Researcher: The target is a DUF982 domain-containing protein from Ensifer: MVESWNKCVIISLPELDGAQIVWTPNKATVLLGENWPAASGVAYFDAVDKCSDAMVGTYPWEQVRVAFIAAIAEAKVTRLR

The starting antibody Fv, numbered sequentially along each chain, is: VH: QVQLVQSGAEVKKPGSSVKVSCKASGGSINDAAISWVRQAPGQGLEWMGWIVPAYGTINYAQKFQGRVIITADESSNTAYMELNSLKSEDTAVYYCAKRDIPDYYSGSRYHREIKEIWGQGTMVTVSS VL: DIVLTQTPLSLPVSLGDQASISCRSSQSRLPKILPLFLHWYLQKPGQSPKLLIYKGSNRASGVPDRFSGSGSGTDFTLKISRVEAEDLGVYFCSQAVQDSLPTFGAGTKLELK

Backbone model:
Amino acid sequence: MVESWNKCVIISLPELDGAQIVWTPNKATVLLGENWPAASGVAYFDAVDKCSDAMVGTYPWEQVRVAFIAAIAEAKVTRLR
Amino acid sequence: QVQLVQSGAEVKKPGSSVKVSCKASGGSINDAAISWVRQAPGQGLEWMGWIVPAYGTINYAQKFQGRVIITADESSNTAYMELNSLKSEDTAVYYCAKRDIPDYYSGSRYHREIKEIWGQGTMVTVSS
Amino acid sequence: DIVLTQTPLSLPVSLGDQASISCRSSQSRLPKILPLFLHWYLQKPGQSPKLLIYKGSNRASGVPDRFSGSGSGTDFTLKISRVEAEDLGVYFCSQAVQDSLPTFGAGTKLELK
């Protein structure tokens, strides 16, 4: 069964061509772990912790979206939607 | 202090089922992920699945899908693992482990502490 | 599923020795965060496993500072600066990334020579 957030997050990252449409903690984890412009800061590590917890089932998937948006703001990543 | 007490050792015949209990005291199973892990004699650890009662989520390792049923009874503060169609290869010590859902209110560190405790283990022997 | 390869499988020591145990993850992606998914457990003889190091390098409550965890990429190390008798047992690494359930390494038995 495929689950997704109620609303996606759309961002632009310097290392990647085109908009990144994020529907799930799995995609958020890939972006945070491979393509994030600065792997530092309180919101960044909070989002990573929550992604880790969500993947083992100890944190709700929808709430990861909130943490991911905070990491976007912290890193000054361009948010399109 | 939180403790997990598991049901006693069992000897089972091939083809039968076993249901192991894991009762928590000093803390609620609803505030945690309850995992089941087994260890065959002289072998390593094998993750079987978990339940998170607060979120209503249950996950099973692919190897056990269709044979394992993990449940929780919040009124008795007890989690259960039932393994069906037992084979001799299922002879092992079965552990439950409780990993607390983090307290996001305290917010004192970048990395939230993982608080995890294990039950004493339940030996299940499958022999004819 | 993630395969965790531990070396050595058996580590004979004298009390007071420094010990080093390695864990290599088959997961080659997510290099910036992979250490945060890696945990270490100690199972003393006749006991249940106990969380020792979480998220790569953080000592669980009550774990002495002679234990340290480190690592980057896919390679992780647990070090014991001076082995004591209560440190004897089997050490397991564990990791869960993306959609996989946690897996464990095969274990490293720390035992007296």

Modeller: All structures and binding effects here are computed estimates, untested by experiment.

Researcher: Suppose someone swaps in VL Arg29Gln. Is that an upgrade?

Modeller: No, the prediction is more of a wash, so the parent stays. This CDR-L1 position loses its salt bridge and packing with target Glu34. VL Pro31 and Lys32 gain contacts there, which may compensate.

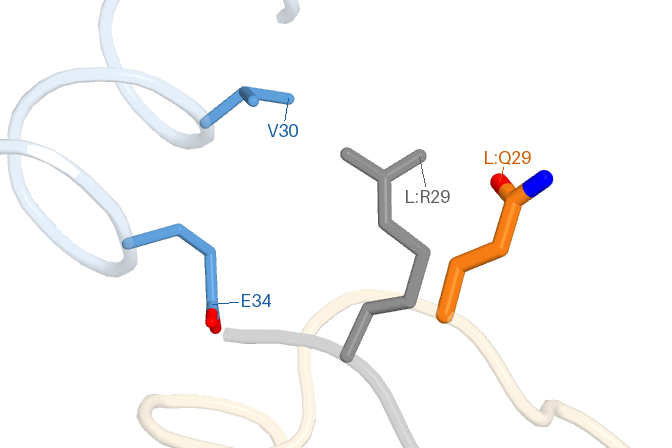
VL Arg29Gln near target Val30 and Glu34, with the old side chain gray, the new orange and target residues blue. Each close-up shows one of several predicted models, with close polar atoms joined by dashes; the text goes by what most predictions agree on, which may be fewer bonds.

Researcher: Does the VL Arg29His variant bind more tightly than the parent?

Modeller: No, predicted binding is essentially unchanged, and arginine stays. Histidine also gives up target Glu34. Elsewhere, VH His111 gains contacts while VH Tyr110 loses them, perhaps an even trade.

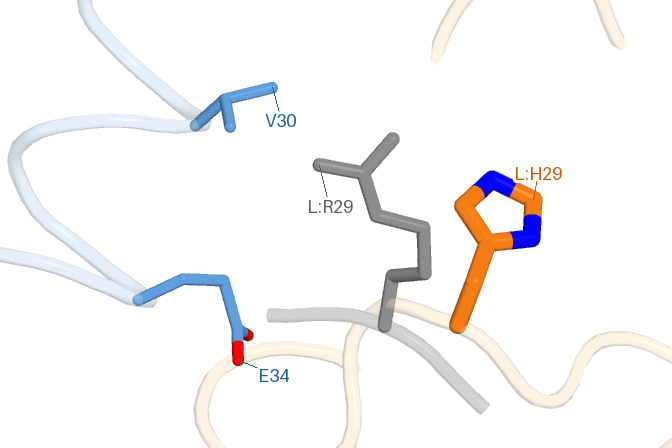
VL Arg29His near target Val30 and Glu34.

Researcher: Is the VH Ile101Leu version a better binder?

Modeller: Yes, it is predicted to be better and becomes the parent. In CDR-H3, isoleucine only grazes target Thr58, whereas leucine rests against it. Branching farther from the backbone probably gives a closer fit.

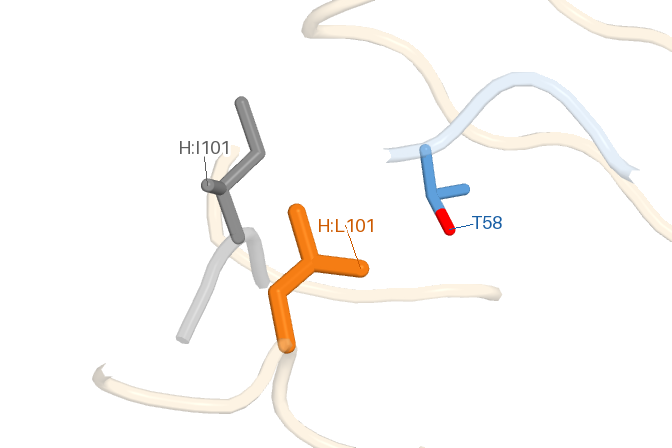
VH Ile101Leu beside target Thr58.

Researcher: Explain what VH Tyr104Asp with VL Leu36Tyr does to binding.

Modeller: The pair enhances predicted binding, and both carry forward. In CDR-H3, aspartate loses tyrosine's contacts with target Lys50, Asp53 and Tyr59. In CDR-L1, the new tyrosine keeps leucine's packing against target Phe45 and Val48, adding packing and a hydrogen bond with Asp49. That gain may outweigh the loss, but this variant cannot separate them.

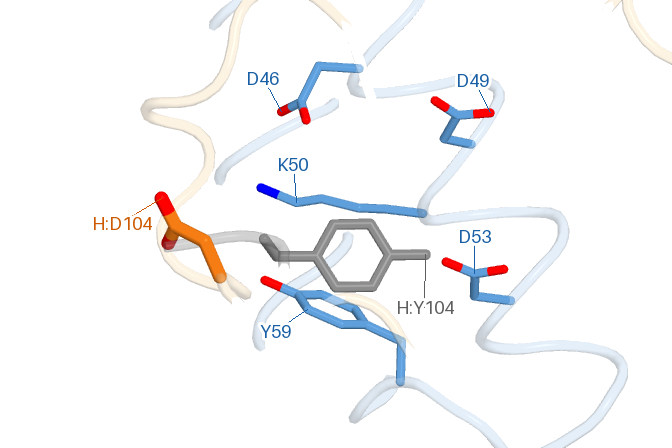
VH Tyr104Asp near target Lys50, Asp53 and Tyr59.

Researcher: Would VL Lys32Arg with VL Tyr36Met be an upgrade?

Modeller: No, a predicted downgrade, so neither is kept. Arginine, in CDR-L1, gains a salt bridge to target Glu15 but loses the backbone hydrogen bond with Gly33 and packing against Glu34. Methionine preserves tyrosine's packing without its hydrogen bond to target Asp49. Either substitution could be responsible.

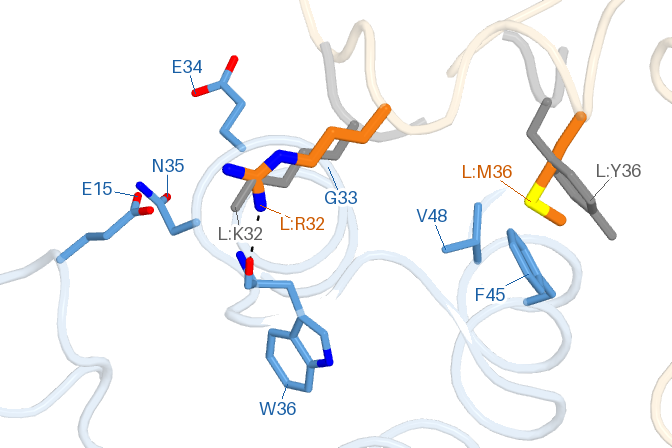
VL Lys32Arg and Tyr36Met with target Glu15, Gly33, Phe45 and Val48.

Researcher: Does VH Tyr55Asn tighten binding?

Modeller: No, modelled binding is far weaker, and tyrosine stays. Its ring in CDR-H2 lies against target Thr58, while the smaller asparagine finds no lasting contact. The pose shifts, and VL Lys32 loses its backbone hydrogen bond with target Gly33. The ring may help position the Fv.

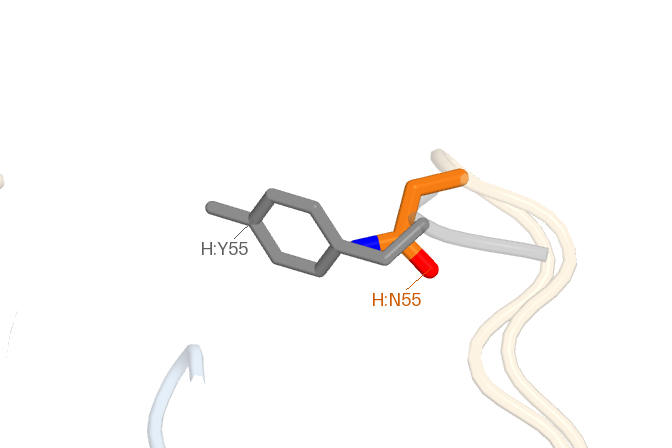
VH Tyr55Asn, with the old binder overlaid on the new pose.

Researcher: Is the variant with VH Tyr110Ser and VL Tyr36Leu a better binder?

Modeller: No, it is predicted to be poorer and is set aside. In CDR-H3, serine meets target Phe45, whereas tyrosine only brushed Val42. Leucine gives up the packing and hydrogen bond with target Asp49, a plausible cost, though neither substitution is isolated.

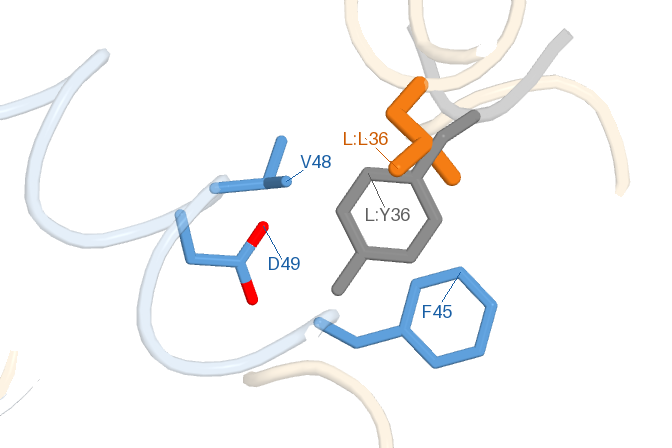
VL Tyr36Leu beside target Phe45, Val48 and Asp49.

Researcher: What does VL Arg29Ser do to binding?

Modeller: It impairs predicted binding and is dropped. The salt bridge to target Glu34 gives way to a faint touch. Glutamine and histidine lost that bridge without penalty, so serine's small size or the changed parent may matter.

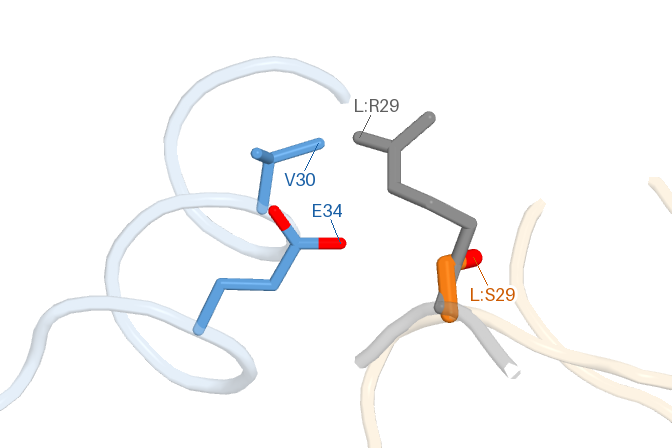
VL Arg29Ser near target Val30 and Glu34.

Researcher: Suppose VH Tyr105Leu and VL Lys32Gln go in together. An upgrade?

Modeller: No, a computed downgrade, so the parent stands. Leucine gives a previously unengaged CDR-H3 position contacts with target Tyr59, Pro60 and Gln63. Glutamine hydrogen-bonds to target Leu32, Gly33 and Tyr44 but loses lysine's contacts with Glu34 and Trp36. The pose also shifts, leaving the cause unclear.

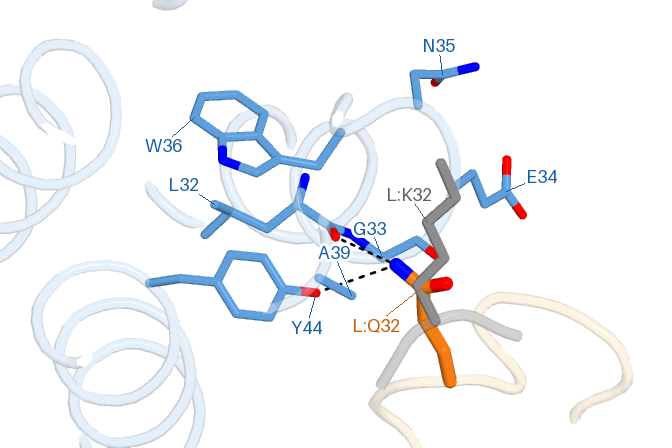
VL Lys32Gln among target Leu32, Gly33, Trp36 and Tyr44.

Researcher: Does the VH Asp104Tyr variant bind more tightly than the parent?

Modeller: Yes, it is predicted to bind more tightly and becomes the parent. Aspartate had no stable partner, while the restored tyrosine lies against target Lys50 and Tyr59 and hydrogen-bonds to Asp53. A neutral ring probably suits this aspartate-rich helix better than another negative charge. This also points to VL Leu36Tyr as the source of the earlier paired gain.

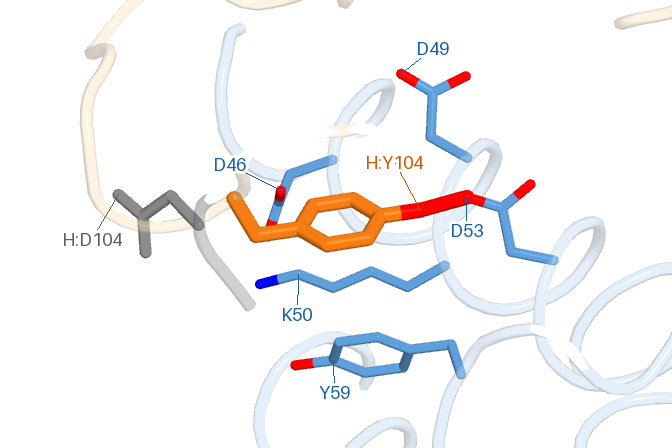
VH Asp104Tyr near target Lys50, Asp53 and Tyr59.

Researcher: Is the VL Pro35Ile version a better binder?

Modeller: No, it is predicted to be much poorer, so proline stays. Neither residue holds a target contact, so direct interactions don't explain it. Proline's rigid backbone may shape CDR-L1, since VL Pro31 loses target Glu34 and VL Lys32 loses the salt bridge it makes to target Glu15 in this parent.

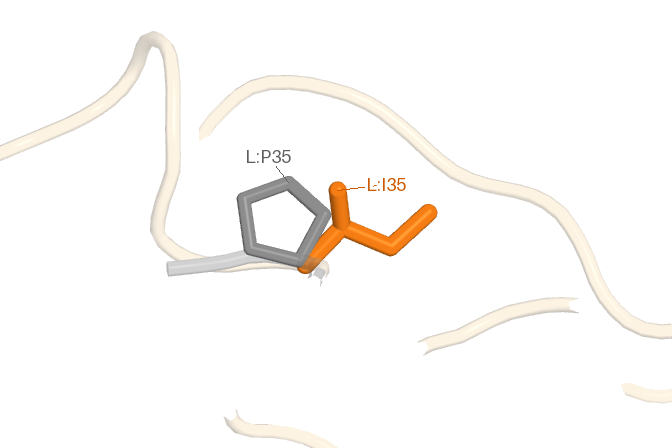
VL Pro35Ile, with the old binder overlaid on the new pose.

Researcher: Explain the effect of VH Val52Thr with VL Lys32Arg.

Modeller: Together they greatly impair modelled binding, and neither is kept. In CDR-H2, threonine trades valine's packing against target Thr58 for a hydrogen bond to the Gly57 backbone. Arginine only skims the target, losing lysine's salt bridge to Glu15 and hydrogen bonds with Gly33 and Trp36.

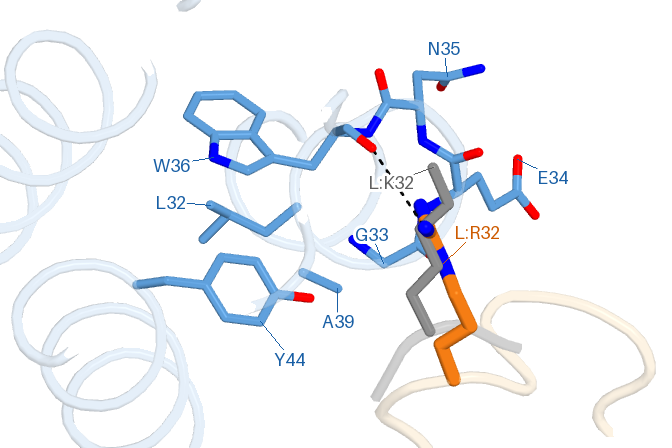
VL Lys32Arg near target Gly33, Trp36 and Ala39.

Researcher: Would VH Val52Thr alone be an upgrade?

Modeller: No, a large predicted downgrade even without the arginine, so valine stays. Threonine again exchanges target Thr58 for Gly57. The pose shifts, and VL Lys32 loses its bonds to target Glu15 and Gly33. Despite the similar size, a hydroxyl apparently cannot replace valine's nonpolar methyl here.

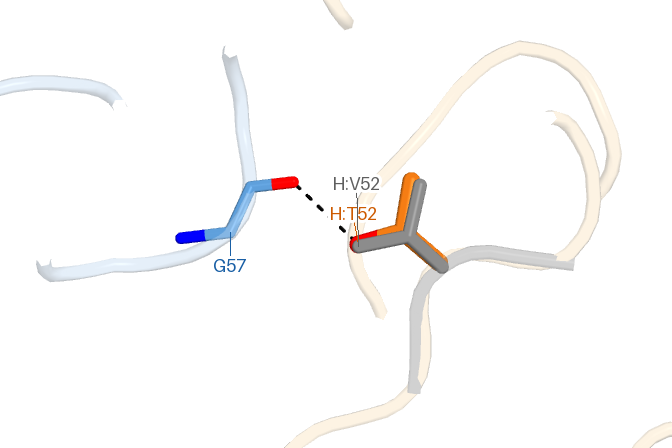
VH Val52Thr beside target Gly57, with the old binder overlaid on the new pose.

Researcher: Does VL Arg29Ser tighten binding in the current parent?

Modeller: No, computed binding is far weaker, and arginine remains. Serine loses both packing and the salt bridge with target Glu34, while VL Lys32, Ile33 and Phe37 also shed contacts. The disturbance seems to spread along CDR-L1.

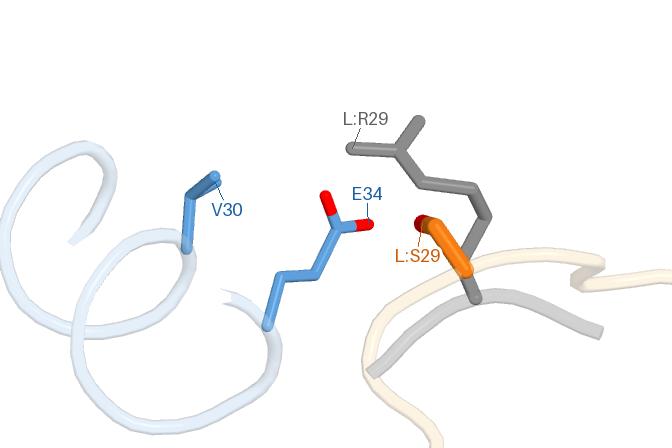
VL Arg29Ser beside target Val30 and Glu34.

Researcher: Is the VL Pro102Ile version a better binder?

Modeller: No, it is expected to be poorer and is dropped. Isoleucine reaches from CDR-L3 to target Val56, where proline made no lasting contact, but VL Pro31 and Lys32 lose interactions. The new packing may come at the expense of CDR-L1's fit.

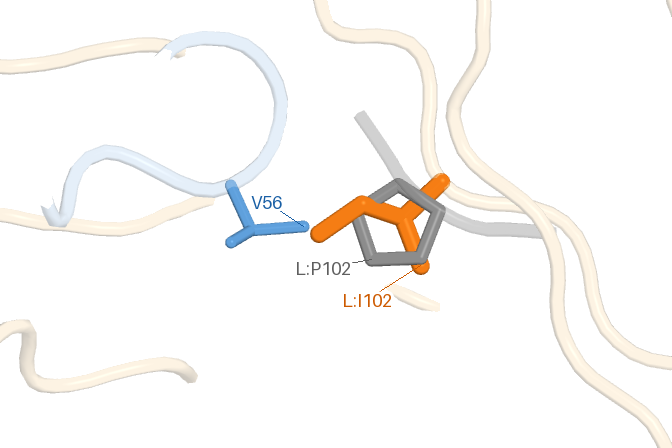
VL Pro102Ile beside target Val56, with the old binder overlaid on the new pose.

Researcher: What does VH Ser108Asn do to binding?

Modeller: It leaves predicted binding about the same, so serine stays. This CDR-H3 position goes from no stable contact to grazing target Val42 and Asp46, probably too lightly to matter.

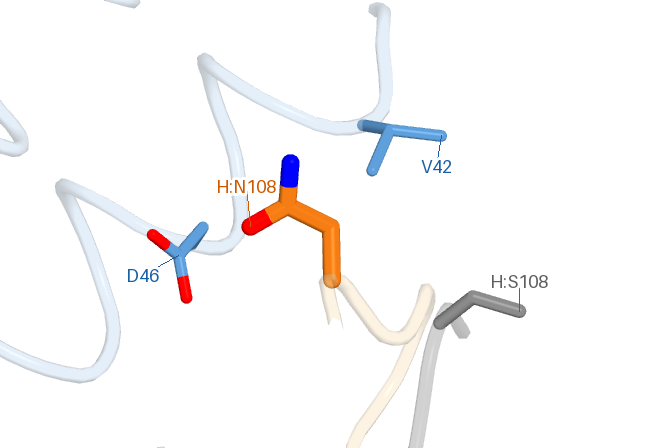
VH Ser108Asn near target Val42 and Asp46.

Researcher: Suppose someone swaps in VL Leu30Ser. Is that an upgrade?

Modeller: No, a large modelled downgrade, and leucine stays. From CDR-L1 it covers target Thr29, Val30, Gly33 and Glu34. Serine keeps only the Gly33 contact and the backbone hydrogen bond to Glu34, and the pose shifts. Leucine's nonpolar bulk likely anchors the loop on this helix.

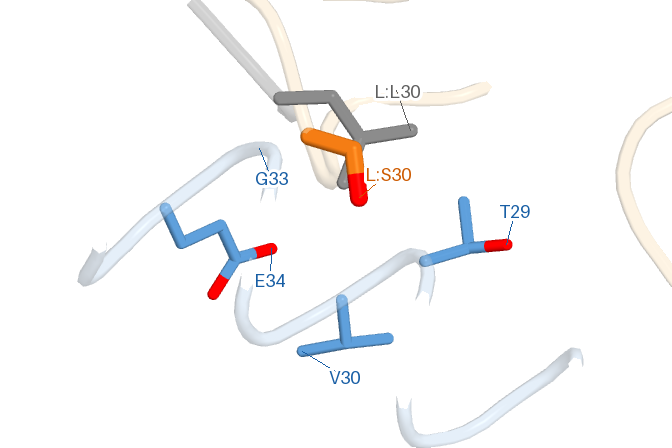
VL Leu30Ser against target Thr29, Val30, Gly33 and Glu34.

Researcher: Which design comes out best overall?

Modeller: The one carrying VH Ile101Leu and VL Leu36Tyr. It is predicted to bind far better than the start, with moderate confidence in its interface. Its sequence is: VH: QVQLVQSGAEVKKPGSSVKVSCKASGGSINDAAISWVRQAPGQGLEWMGWIVPAYGTINYAQKFQGRVIITADESSNTAYMELNSLKSEDTAVYYCAKRDLPDYYSGSRYHREIKEIWGQGTMVTVSS VL: DIVLTQTPLSLPVSLGDQASISCRSSQSRLPKILPYFLHWYLQKPGQSPKLLIYKGSNRASGVPDRFSGSGSGTDFTLKISRVEAEDLGVYFCSQAVQDSLPTFGAGTKLELK

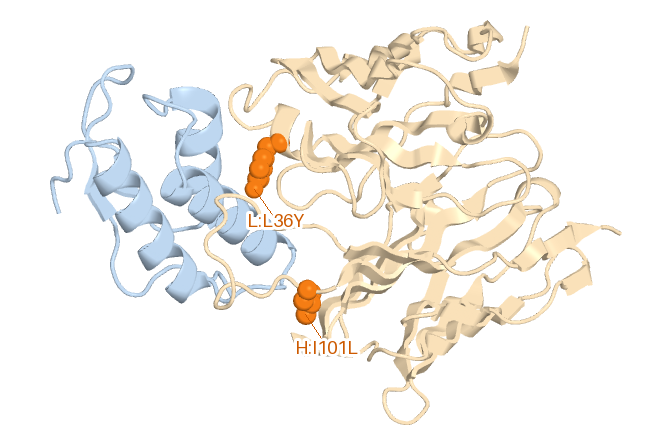
The final complex, with the target pale blue, the binder pale orange, and the side chains from VH Ile101Leu and VL Leu36Tyr as orange spheres.

Researcher: What does this target want from a binder?

Modeller: The predictions favor tyrosines that both pack and hydrogen-bond along its acidic helix, with VL Tyr36 at target Asp49 and VH Tyr104 at target Asp53. Around target Thr58, they favor nonpolar or aromatic side chains: VH Val52, Tyr55 and Leu101. Near target Gly33 and Glu34, they favor bulky VL Leu30 and positively charged VL Lys32. VL Arg29 is worth keeping, although glutamine and histidine are tolerated in the starting design.

They disfavor smaller or more polar residues at those packing sites, serine at VL position 29, and isoleucine in place of VL Pro35 or Pro102. Replacements for VL Lys32 also fare poorly, though always alongside another substitution. A new contact tends not to improve predicted binding when CDR-L1 loses its hold in exchange.